# Shaping a minibinder against glutamate–cysteine ligase

The starting design is a 76-residue, four-helix minibinder set against glutamate–cysteine ligase from Lentilactobacillus. Every structure and binding outcome here comes from computation, not experiment.

Target: MDVLQVAFLWDTFVKTKDGGQMKQAKEVSDFINSTVGLEVETQRINQNGELSHKAYPKGLLNERKHHFIKNDFLETQSELITPPTKTTLKGLKYLGVYHQALRSELAAKEYLWPYSMPPKLKADHSDIVIAQTDPKSYEYRQQVAKIRKIERTAETGVHVNIGFTKKAIRDLTAQDANVSIDELYLQAAVGFMRYRWLLTYLFGATPVAFNNYFSPDTEVPVGPVRSLRNSHFGFGNGFISSYQSIQQYVDGILKAVDDKQLIAQREYYGTVRLKRSDNVSDLLTKGIAYLELRIYDLDPFEPLGVS

Starting binder: SKELQYEILFIIVKIVMELRKNNPRHKKIIESGDSKEEFISKFKKGLKEDGIDPDDFSPEQYDEYYEFYIFILERR

Here is the predicted structure of the unmutated complex.
């Protein structure tokens, strides 16, 4: 798809939003009162639907000058990272530009894999190659691969970073004068955790795994599921922190790292993460800046991998 | 409160709905017009297929899931 086709898809999205006059109640609770950041991961494949054997595109290796397209955990894996925007429409516009930049750097007969679960893998997983970006990241990723199953690092997903505007905070707290910004975010996170299974039922897009993802000894689903990565059969280390308070959330993660249940704070794969910085303790001193929602699959019916 | 929680969740769901326009399975589920009993039956079946024990949820929790599903339908 060329740049103009991406722009036309984006323009159609804008027209649908603008052409549909929303009732006043919808405008008060409309997501356009939020900041949204999208992080979309994808794999490079060859014409046979296998992970690409080609090196990460040289034209994208200048990532230190920008933060928008990164070589992720695997040599074949890219992460597209939008800036925060006030509408998903603007976020999707950035994402479209980044998709086109990534696609323009693909080798002949290379394509992007449209599913969250990796494509078919070799039985010995020799086709899964850890990215050799910088020595420190490479060493860390090698340590992760020794402790965790490497095929699980080949999963891709969509992270949605949501911050509320001051207007949305005022509108949402109008009914309860005791609700702080931090309490608003914490209540949102608790609500999202409570209803995650409904959201998976409604919006799951990863029904199956492909060859050699599951070890022979692993429990596998009988048939298709709503979202394999968000099911009992999916990726995870089993740790879920407390969302009763910011203190308990932070203490839970730090204890899990101390107990070696997590390799590092950044390995917390909770359905929702409370975010401020790379150090979870900053939540206590500086408060919650935004939520990171990690439940979303790549959707093969959407041109940008997000629906 | 429950109402505040629904408003927060709807902001999140609205974002997902804008991102999930073209998938026919999602559209079909949202537009199915299922009764409460049909919805809960299908949801329990889906949980079981996903390896989640439907008995881990109380009848009150299933009522809450249906109420939120209806809340989404009314505000989409």
């Amino acid at each position: 798809m060329d740049v103009l086709q991406v722009a036309f898809l984006w323009d159609t999205f804008v027209k649908t939003k603008d052409g549909g006059q929303m009732k006043q109640a919808k405008e008060v609770s409309d997501f356009i009162n939020s900041t949204v950041g999208l992080e979309v991961e994808t794999q490079r494949i060859n014409q046979n639907g296998e992970l690409s054997h080609k090196a990460y595109p040289k034209g994208l290796l200048n990532e230190r000058k920008h933060h928008f397209i990164k070589n992720d955990f695997l040599e074949t894996q890219s992460e597209l990272i939008t800036p925060p925007t006030k509408t998903t429409l603007k976020g999707l516009k950035y994402l479209g530009v980044y998709h086109q930049a990534l696609r323009s750097e693909l080798a002949a007969k290379e394509y992007l894999w449209p599913y969250s679960m990796p494509p078919k893998l070799k039985a010995d997983h020799s086709d899964i190659v850890i990215a050799q970006t910088d020595p420190k990241s490479y060493e860390y990723r090698q340590q992760v691969a020794k402790i965790r199953k490497i095929e699980r690092t080949a999963e891709t997903g969509v992270h949605v970073n949501i911050g509320f505007t001051k207007k949305a905070i005022r509108d949402l707290t109008a009914q309860d004068a005791n609700v702080s910004i931090d309490e608003l975010y914490l209540q949102a996170a608790v609500g999202f955790m409570r209803y995650r299974w409904l959201l998976t039922y409604l919006f799951g897009a990863t029904p199956v795994a492909f060859n050699n993802y599951f070890s022979p000894d692993t429990e596998v689903p009988v048939g298709p599921v709503r979202s394999l990565r968000n099911s009992h059969f999916g990726f995870g280390n089993g740790f879920i922190s407390s969302y009763q308070s910011i203190q308990q959330y932070v203490d839970g993660i730090l204890k899990a790292v101390d107990d070696k249940q997590l390799i590092a704070q950044r390995e917390y794969y909770g359905t929702v993460r409370l975010k401020r910085s790379d150090n979870v303790s900053d939540l206590l001193t500086k408060g919650i800046a935004y939520l990171e929602l990690r439940i979303y699959d790549l959707d093969p019916f959407e041109p940008l991998g997000v629906s | 409160s429950k109402e505040l929680q629904y408003e927060i969740l709807f902001i999140i769901v609205k974002i997902v709905m804008e991102l999930r326009k073209n998938n026919p399975r999602h559209k079909k589920i949202i537009e199915s017009g299922d009764s409460k009993e049909e919805f809960i039956s299908k949801f329990k079946k889906g949980l079981k297929e996903d390896g989640i024990d439907p008995d881990d949820f109380s009848p009150e929790q299933y009522d809450e899931y249906y109420e939120f599903y209806i809340f989404i339908l009314e505000r989409r």

The binder's helix 1 lies along a hydrophobic surface that includes the target's I162, F192 and F203, and ends near the acidic target residues D299 and E302. Helices 2 to 4 cover the target helix bearing Y195, W197, L198 and Y201, while helix 3 also reaches the target's R226.

Each design mutates the reference, meaning the best binder so far, and is compared with it.

## 1. E49K

Problem: What does reversing a charge in helix 3 with E49K do?

Solution: The predicted effect is negative. The binder's E49 forms a salt bridge with the target's R226, whereas K49 only grazes nearby target residues such as P224 and V225. Binder H26 also loses its hydrogen bonds to the target backbone. Trading an attraction for a like charge probably costs the design, and the reference stays.

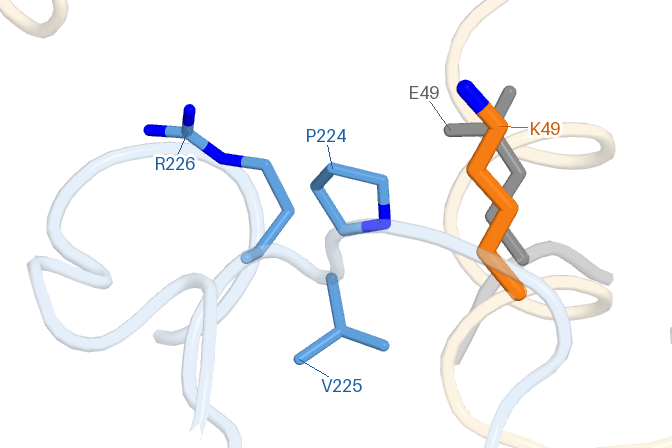
E49K near target P224, V225 and R226, with the old side chain gray, the new one orange and target residues blue. Here and below, any dashes link polar atoms that lie close in one sampled model; the text goes by what most predictions agree on, which may be fewer bonds.

## 2. E7R/I15V/Y65F

Problem: How does the binder fare with E7R/I15V/Y65F, spread over helices 1 and 4?

Solution: The modelled interaction gets stronger. The binder's R7 rests against target L172, which E7 hardly reaches. The smaller V15 keeps target V36 and I162 but releases F31. F65 stays on target Y195, giving up L198 and the tyrosine's hydrogen bond to the R194 backbone.

Binder I12 and V13 gain target A188 and L199 respectively, although binder R20 loses its salt bridge to target D299. Helix 1 may sit more snugly, but no single mutation can take the credit. All three enter the reference.

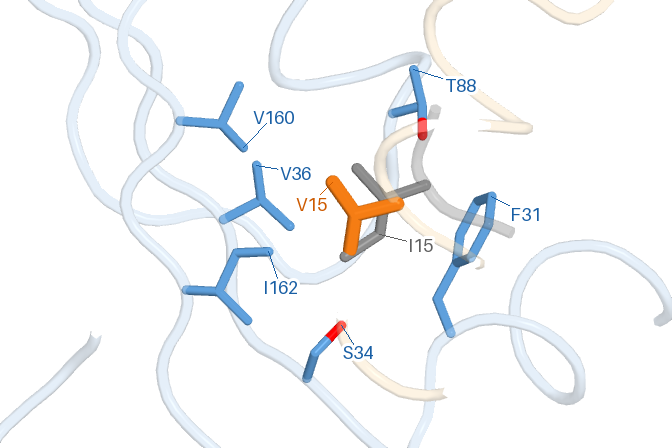
I15V among target F31, V36 and I162.

## 3. R20P

Problem: What follows from R20P, at the end of helix 1?

Solution: The modelled interaction gets much weaker. The binder's R20 lies against target F203 and hydrogen-bonds to the D297 backbone. P20 does neither, meeting target L92 and S307 in a shifted pose that also pulls binder L9 off target G191 and F192. Proline lacks both reach and a backbone NH, so it may distort the helix while vacating the site. It is not kept.

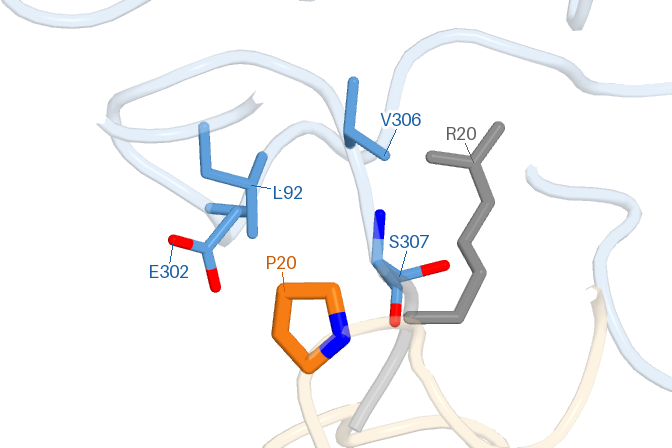
R20P near target L92, V306 and S307, with the old binder laid onto the new pose.

## 4. I29V/F39Y/G51N

Problem: What comes of I29V/F39Y/G51N, in helix 2, helix 3 and the following loop?

Solution: Together they have a negative predicted effect. The binder's V29 adds target L202 and Y39 adds target Y201, but N51 has no steady partner, and neighbouring D50 loses its backbone hydrogen bond to target H232. Replacing a flexible glycine may disturb the loop, though the three mutations cannot be separated. The reference stands.

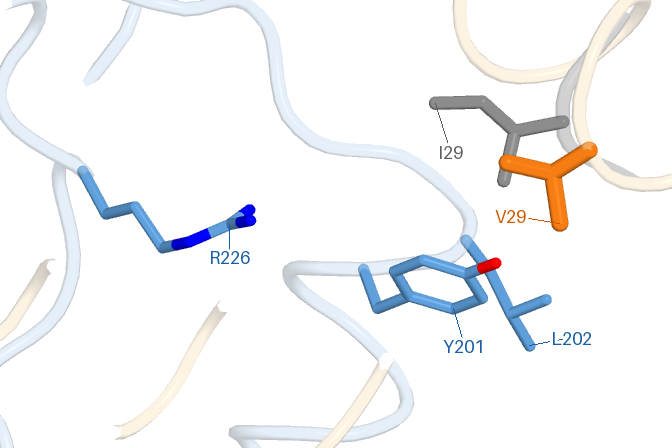
I29V beside target Y201 and L202.

## 5. G46S

Problem: Does adding a small side chain to helix 3 with G46S matter?

Solution: Yes, the predicted effect is positive. The binder's G46 only brushes target R226, while S46 settles against target Y201. Elsewhere, binder R20 regains its salt bridge to target D299 and binder I29 reaches target L202, though binder I30 leaves target F203. Serine plausibly fills a small gap and steadies the helix. G46S joins the reference.

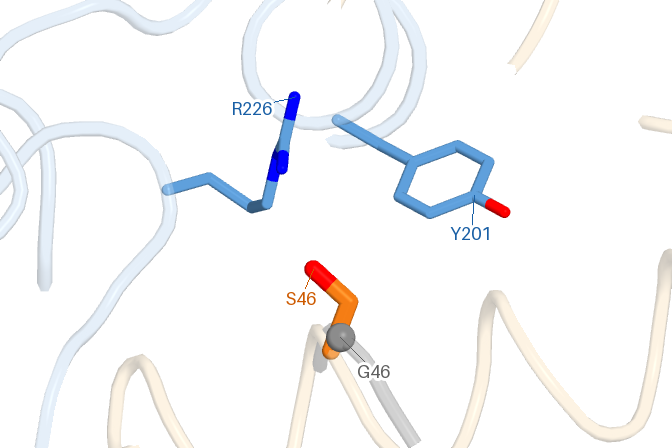
G46S with target Y201 and R226.

## 6. F68L

Problem: What happens when F68L removes a ring from helix 4?

Solution: A weaker modelled interaction results. The binder's L68 keeps target Y195 and even adds L198, while binder V13 loses target L199. The contacts alone do not settle why, but a flat ring may suit the target's tyrosine better than a branched chain does. F68 stays.

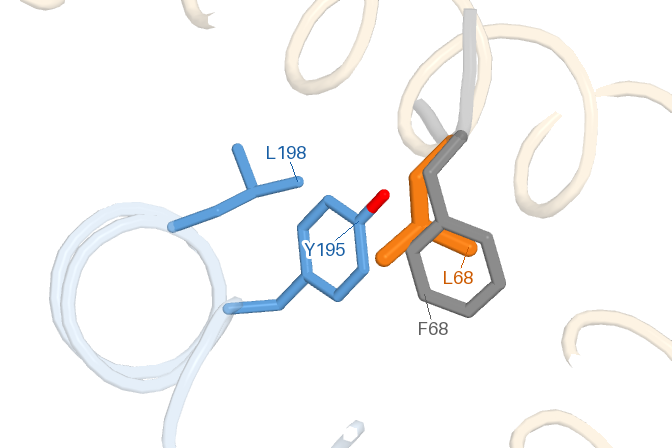
F68L against target Y195 and L198.

## 7. N23R

Problem: How does N23R play out in the loop after helix 1?

Solution: Its predicted effect is negative. The binder's N23 hydrogen-bonds to target D299. Arginine might seem a natural partner for that acid, yet R23 only skims it and target E302. Binder Y6 also loses its hydrogen bond to target Y195. The short amide seems to fit where a long, charged chain does not, and N23 is retained.

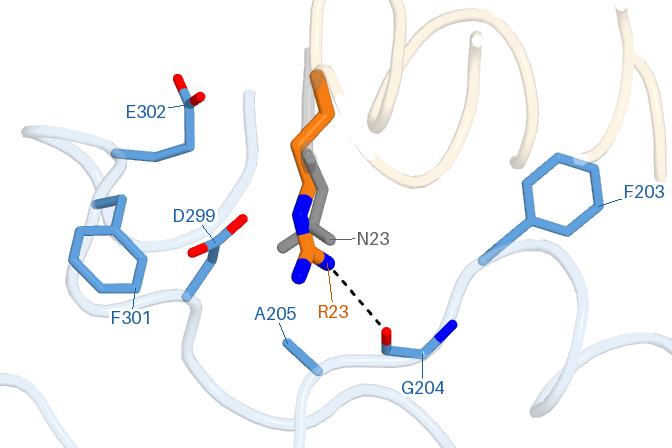
N23R near target D299, F301 and E302.

## 8. H26N

Problem: What changes with H26N in helix 2?

Solution: The predicted effect is neutral. The binder's H26 touches target F203 and hydrogen-bonds to the L202 backbone. N26 lies against both and bonds to target R226 instead. One polar contact apparently substitutes for another, and the reference keeps H26.

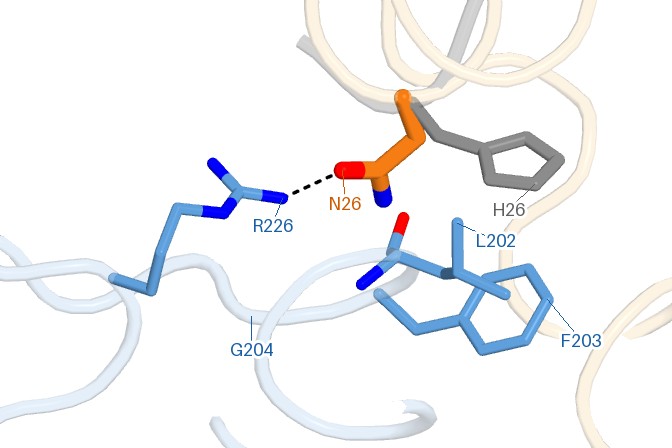
H26N with target L202, F203 and R226.

## 9. Y69F

Problem: What is the effect of removing a hydroxyl from helix 4 with Y69F?

Solution: The modelled interaction is essentially unchanged. Either ring at binder position 69 rests on target L202, suggesting that the hydroxyl adds little. Y69 remains.

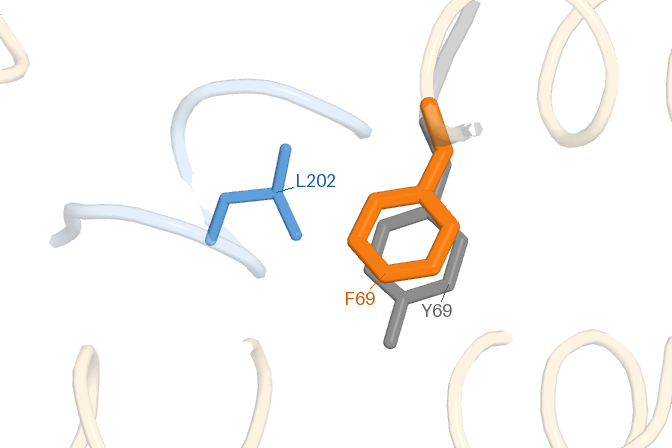
Y69F beside target L202.

## 10. I11F

Problem: How does helix 1 respond to the larger side chain of I11F?

Solution: The modelled interaction weakens. Both binder residues touch target N33 and F164, but F11 exchanges target L172 for A168. The rigid ring may fit this spot less closely than isoleucine, despite offering more hydrophobic surface. The reference keeps I11.

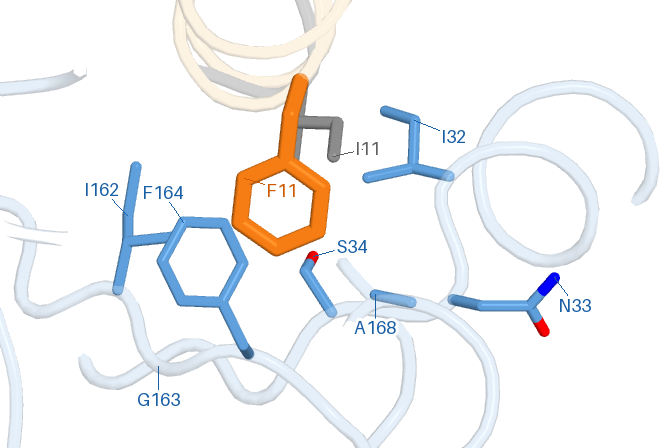
I11F near target N33, F164 and A168.

## 11. R20Y

Problem: What does R20Y do at the end of helix 1?

Solution: Here the predicted effect is positive. The binder gives up R20's salt bridges to target D297 and D299. However, Y20 keeps the hydrogen bond to the D297 backbone, still touches target F203 and D299, and adds target Y296 and V306. Taken with the proline result, this suggests that the site rewards a large side chain that both packs and donates a hydrogen bond, charged or not. R20Y is carried forward.

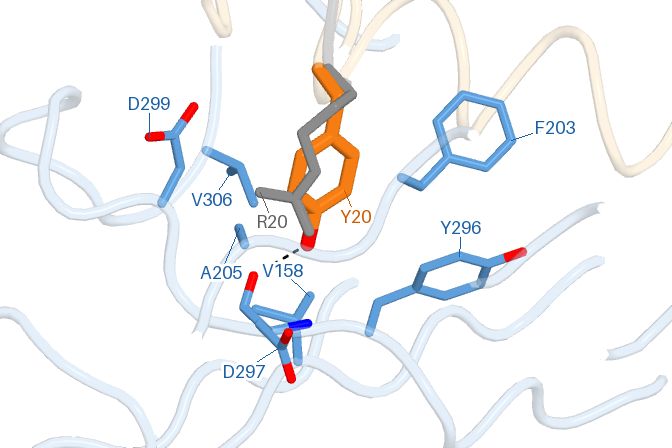
R20Y among target F203, Y296, D297, D299 and V306.

## 12. V16I

Problem: What does an extra carbon in helix 1, through V16I, change?

Solution: The modelled interaction holds about level. The binder's I16 keeps target F203 and Y296 and extends to V160 and L293, but binder Y20 loses target F203. Gain and loss may cancel, and V16 stays.

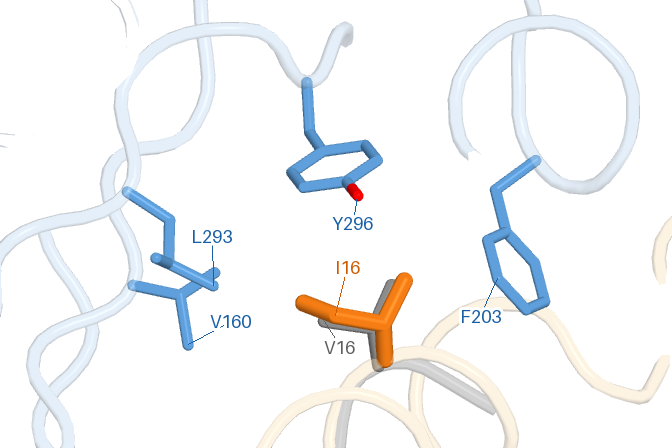
I16 replacing V16 among target V160, F203, L293 and Y296.

## 13. V16T/R25L/H26T

Problem: Where does V16T/R25L/H26T, across helices 1 and 2, leave the binder?

Solution: The net predicted effect is neutral. The binder's T16 keeps valine's contacts and adds a hydrogen bond to target Y296. L25 removes a like charge beside target R226, and T26 preserves the bond to the target's L202 backbone. Meanwhile, binder L19 loses target V160 and binder D50 loses its packing against target R226, perhaps offsetting those gains. None is adopted.

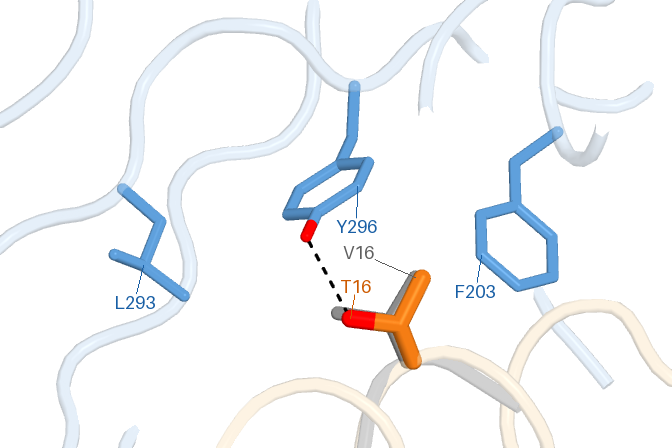
V16T near target F203, L293 and Y296.

## 14. L9I/R25I/E64L

Problem: What results from L9I/R25I/E64L, in helices 1, 2 and 4?

Solution: The modelled interaction is about as strong as before. The binder's I9 keeps target G191 and Y195 but loses F192. I25 removes the like charge beside target R226, while L64 forfeits a salt bridge to target R194. Opposing effects could be hidden in this combination, and the reference is unchanged.

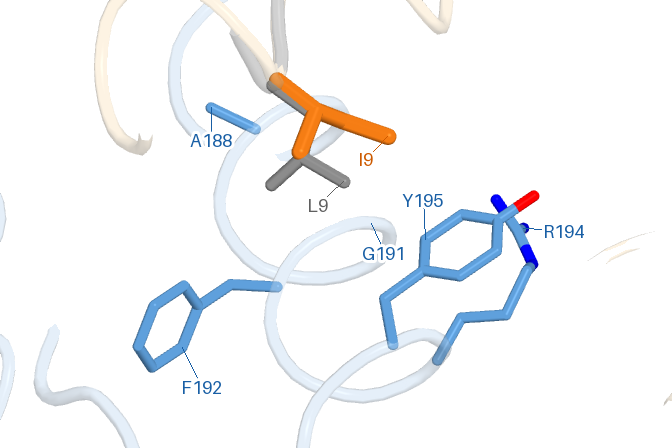
L9I with target G191, F192 and Y195.

## 15. N22L

Problem: What happens when N22L makes the loop after helix 1 more hydrophobic?

Solution: The predicted effect is negative. The binder's N22 only brushes target E302 and S307, and L22 scarcely reaches target V208. Yet the pose shifts, taking binder Y6 off target Y195 and binder I12 off target A188. Local contacts explain little; asparagine may support a loop shape that leucine disfavors. N22 is kept.

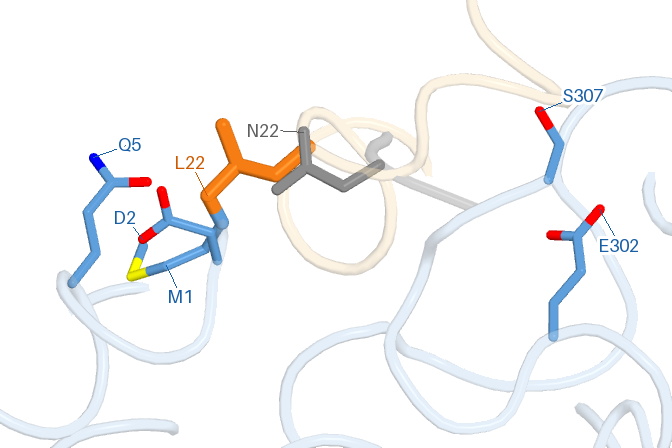
N22L with target E302 and S307.

## 16. L19E

Problem: How does L19E, late in helix 1, affect the complex?

Solution: The modelled interaction becomes far weaker. The binder's L19 nestles among target L38, T88, V160 and V306, with a backbone hydrogen bond to S307. E19 has no lasting target contact, and the pose shifts. Burying a carboxylate in this largely nonpolar pocket is probably too costly, so L19 stays.

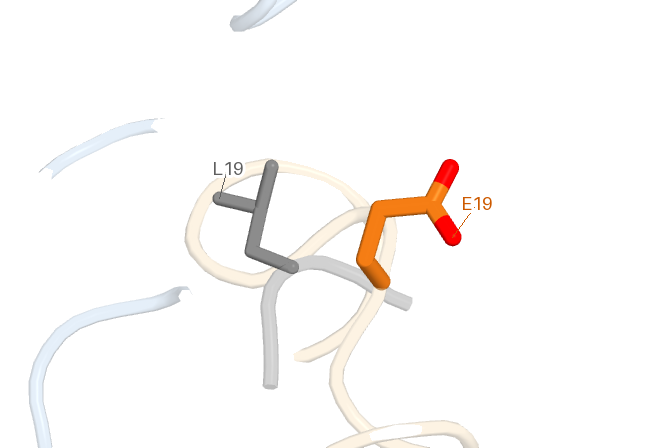
L19E, with the old binder laid onto the new pose and no target residue close enough to draw.

## What this target wants

The overall best is design 11, carrying E7R/I15V/R20Y/G46S/Y65F. Its modelled interaction is far stronger than the starting design's, and its interface is predicted with confidence.

Final binder: SKELQYRILFIIVKVVMELYKNNPRHKKIIESGDSKEEFISKFKKSLKEDGIDPDDFSPEQYDEFYEFYIFILERR

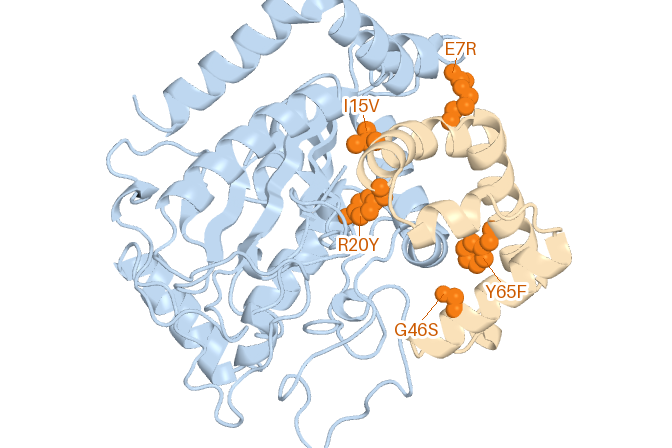
The final complex, with the target pale blue, the binder pale orange and side chains that differ from the start as orange spheres.

The predictions favor a hydrophobic face on binder helix 1, formed by I8, L9, I11, I12, V15, V16 and L19. Leucine suits the pocket at 19 and isoleucine suits position 11, while tyrosine at 20 combines packing with a hydrogen bond to the target backbone.

On the other helices, binder F39, F43, F65 and F68 cover the target's Y195-to-Y201 stretch, with a ring preferred at 68 and serine preferred to glycine at 46. The predictions also favor asparagines at binder positions 22 and 23, and glutamate over lysine at 49, near target R226. Positions 16, 26 and 69 tolerate the similar replacements tried.

Above all, the predictions argue against an acid at binder position 19 or proline at 20. They also disfavor phenylalanine at 11, leucine at 22 or 68, and arginine at 23.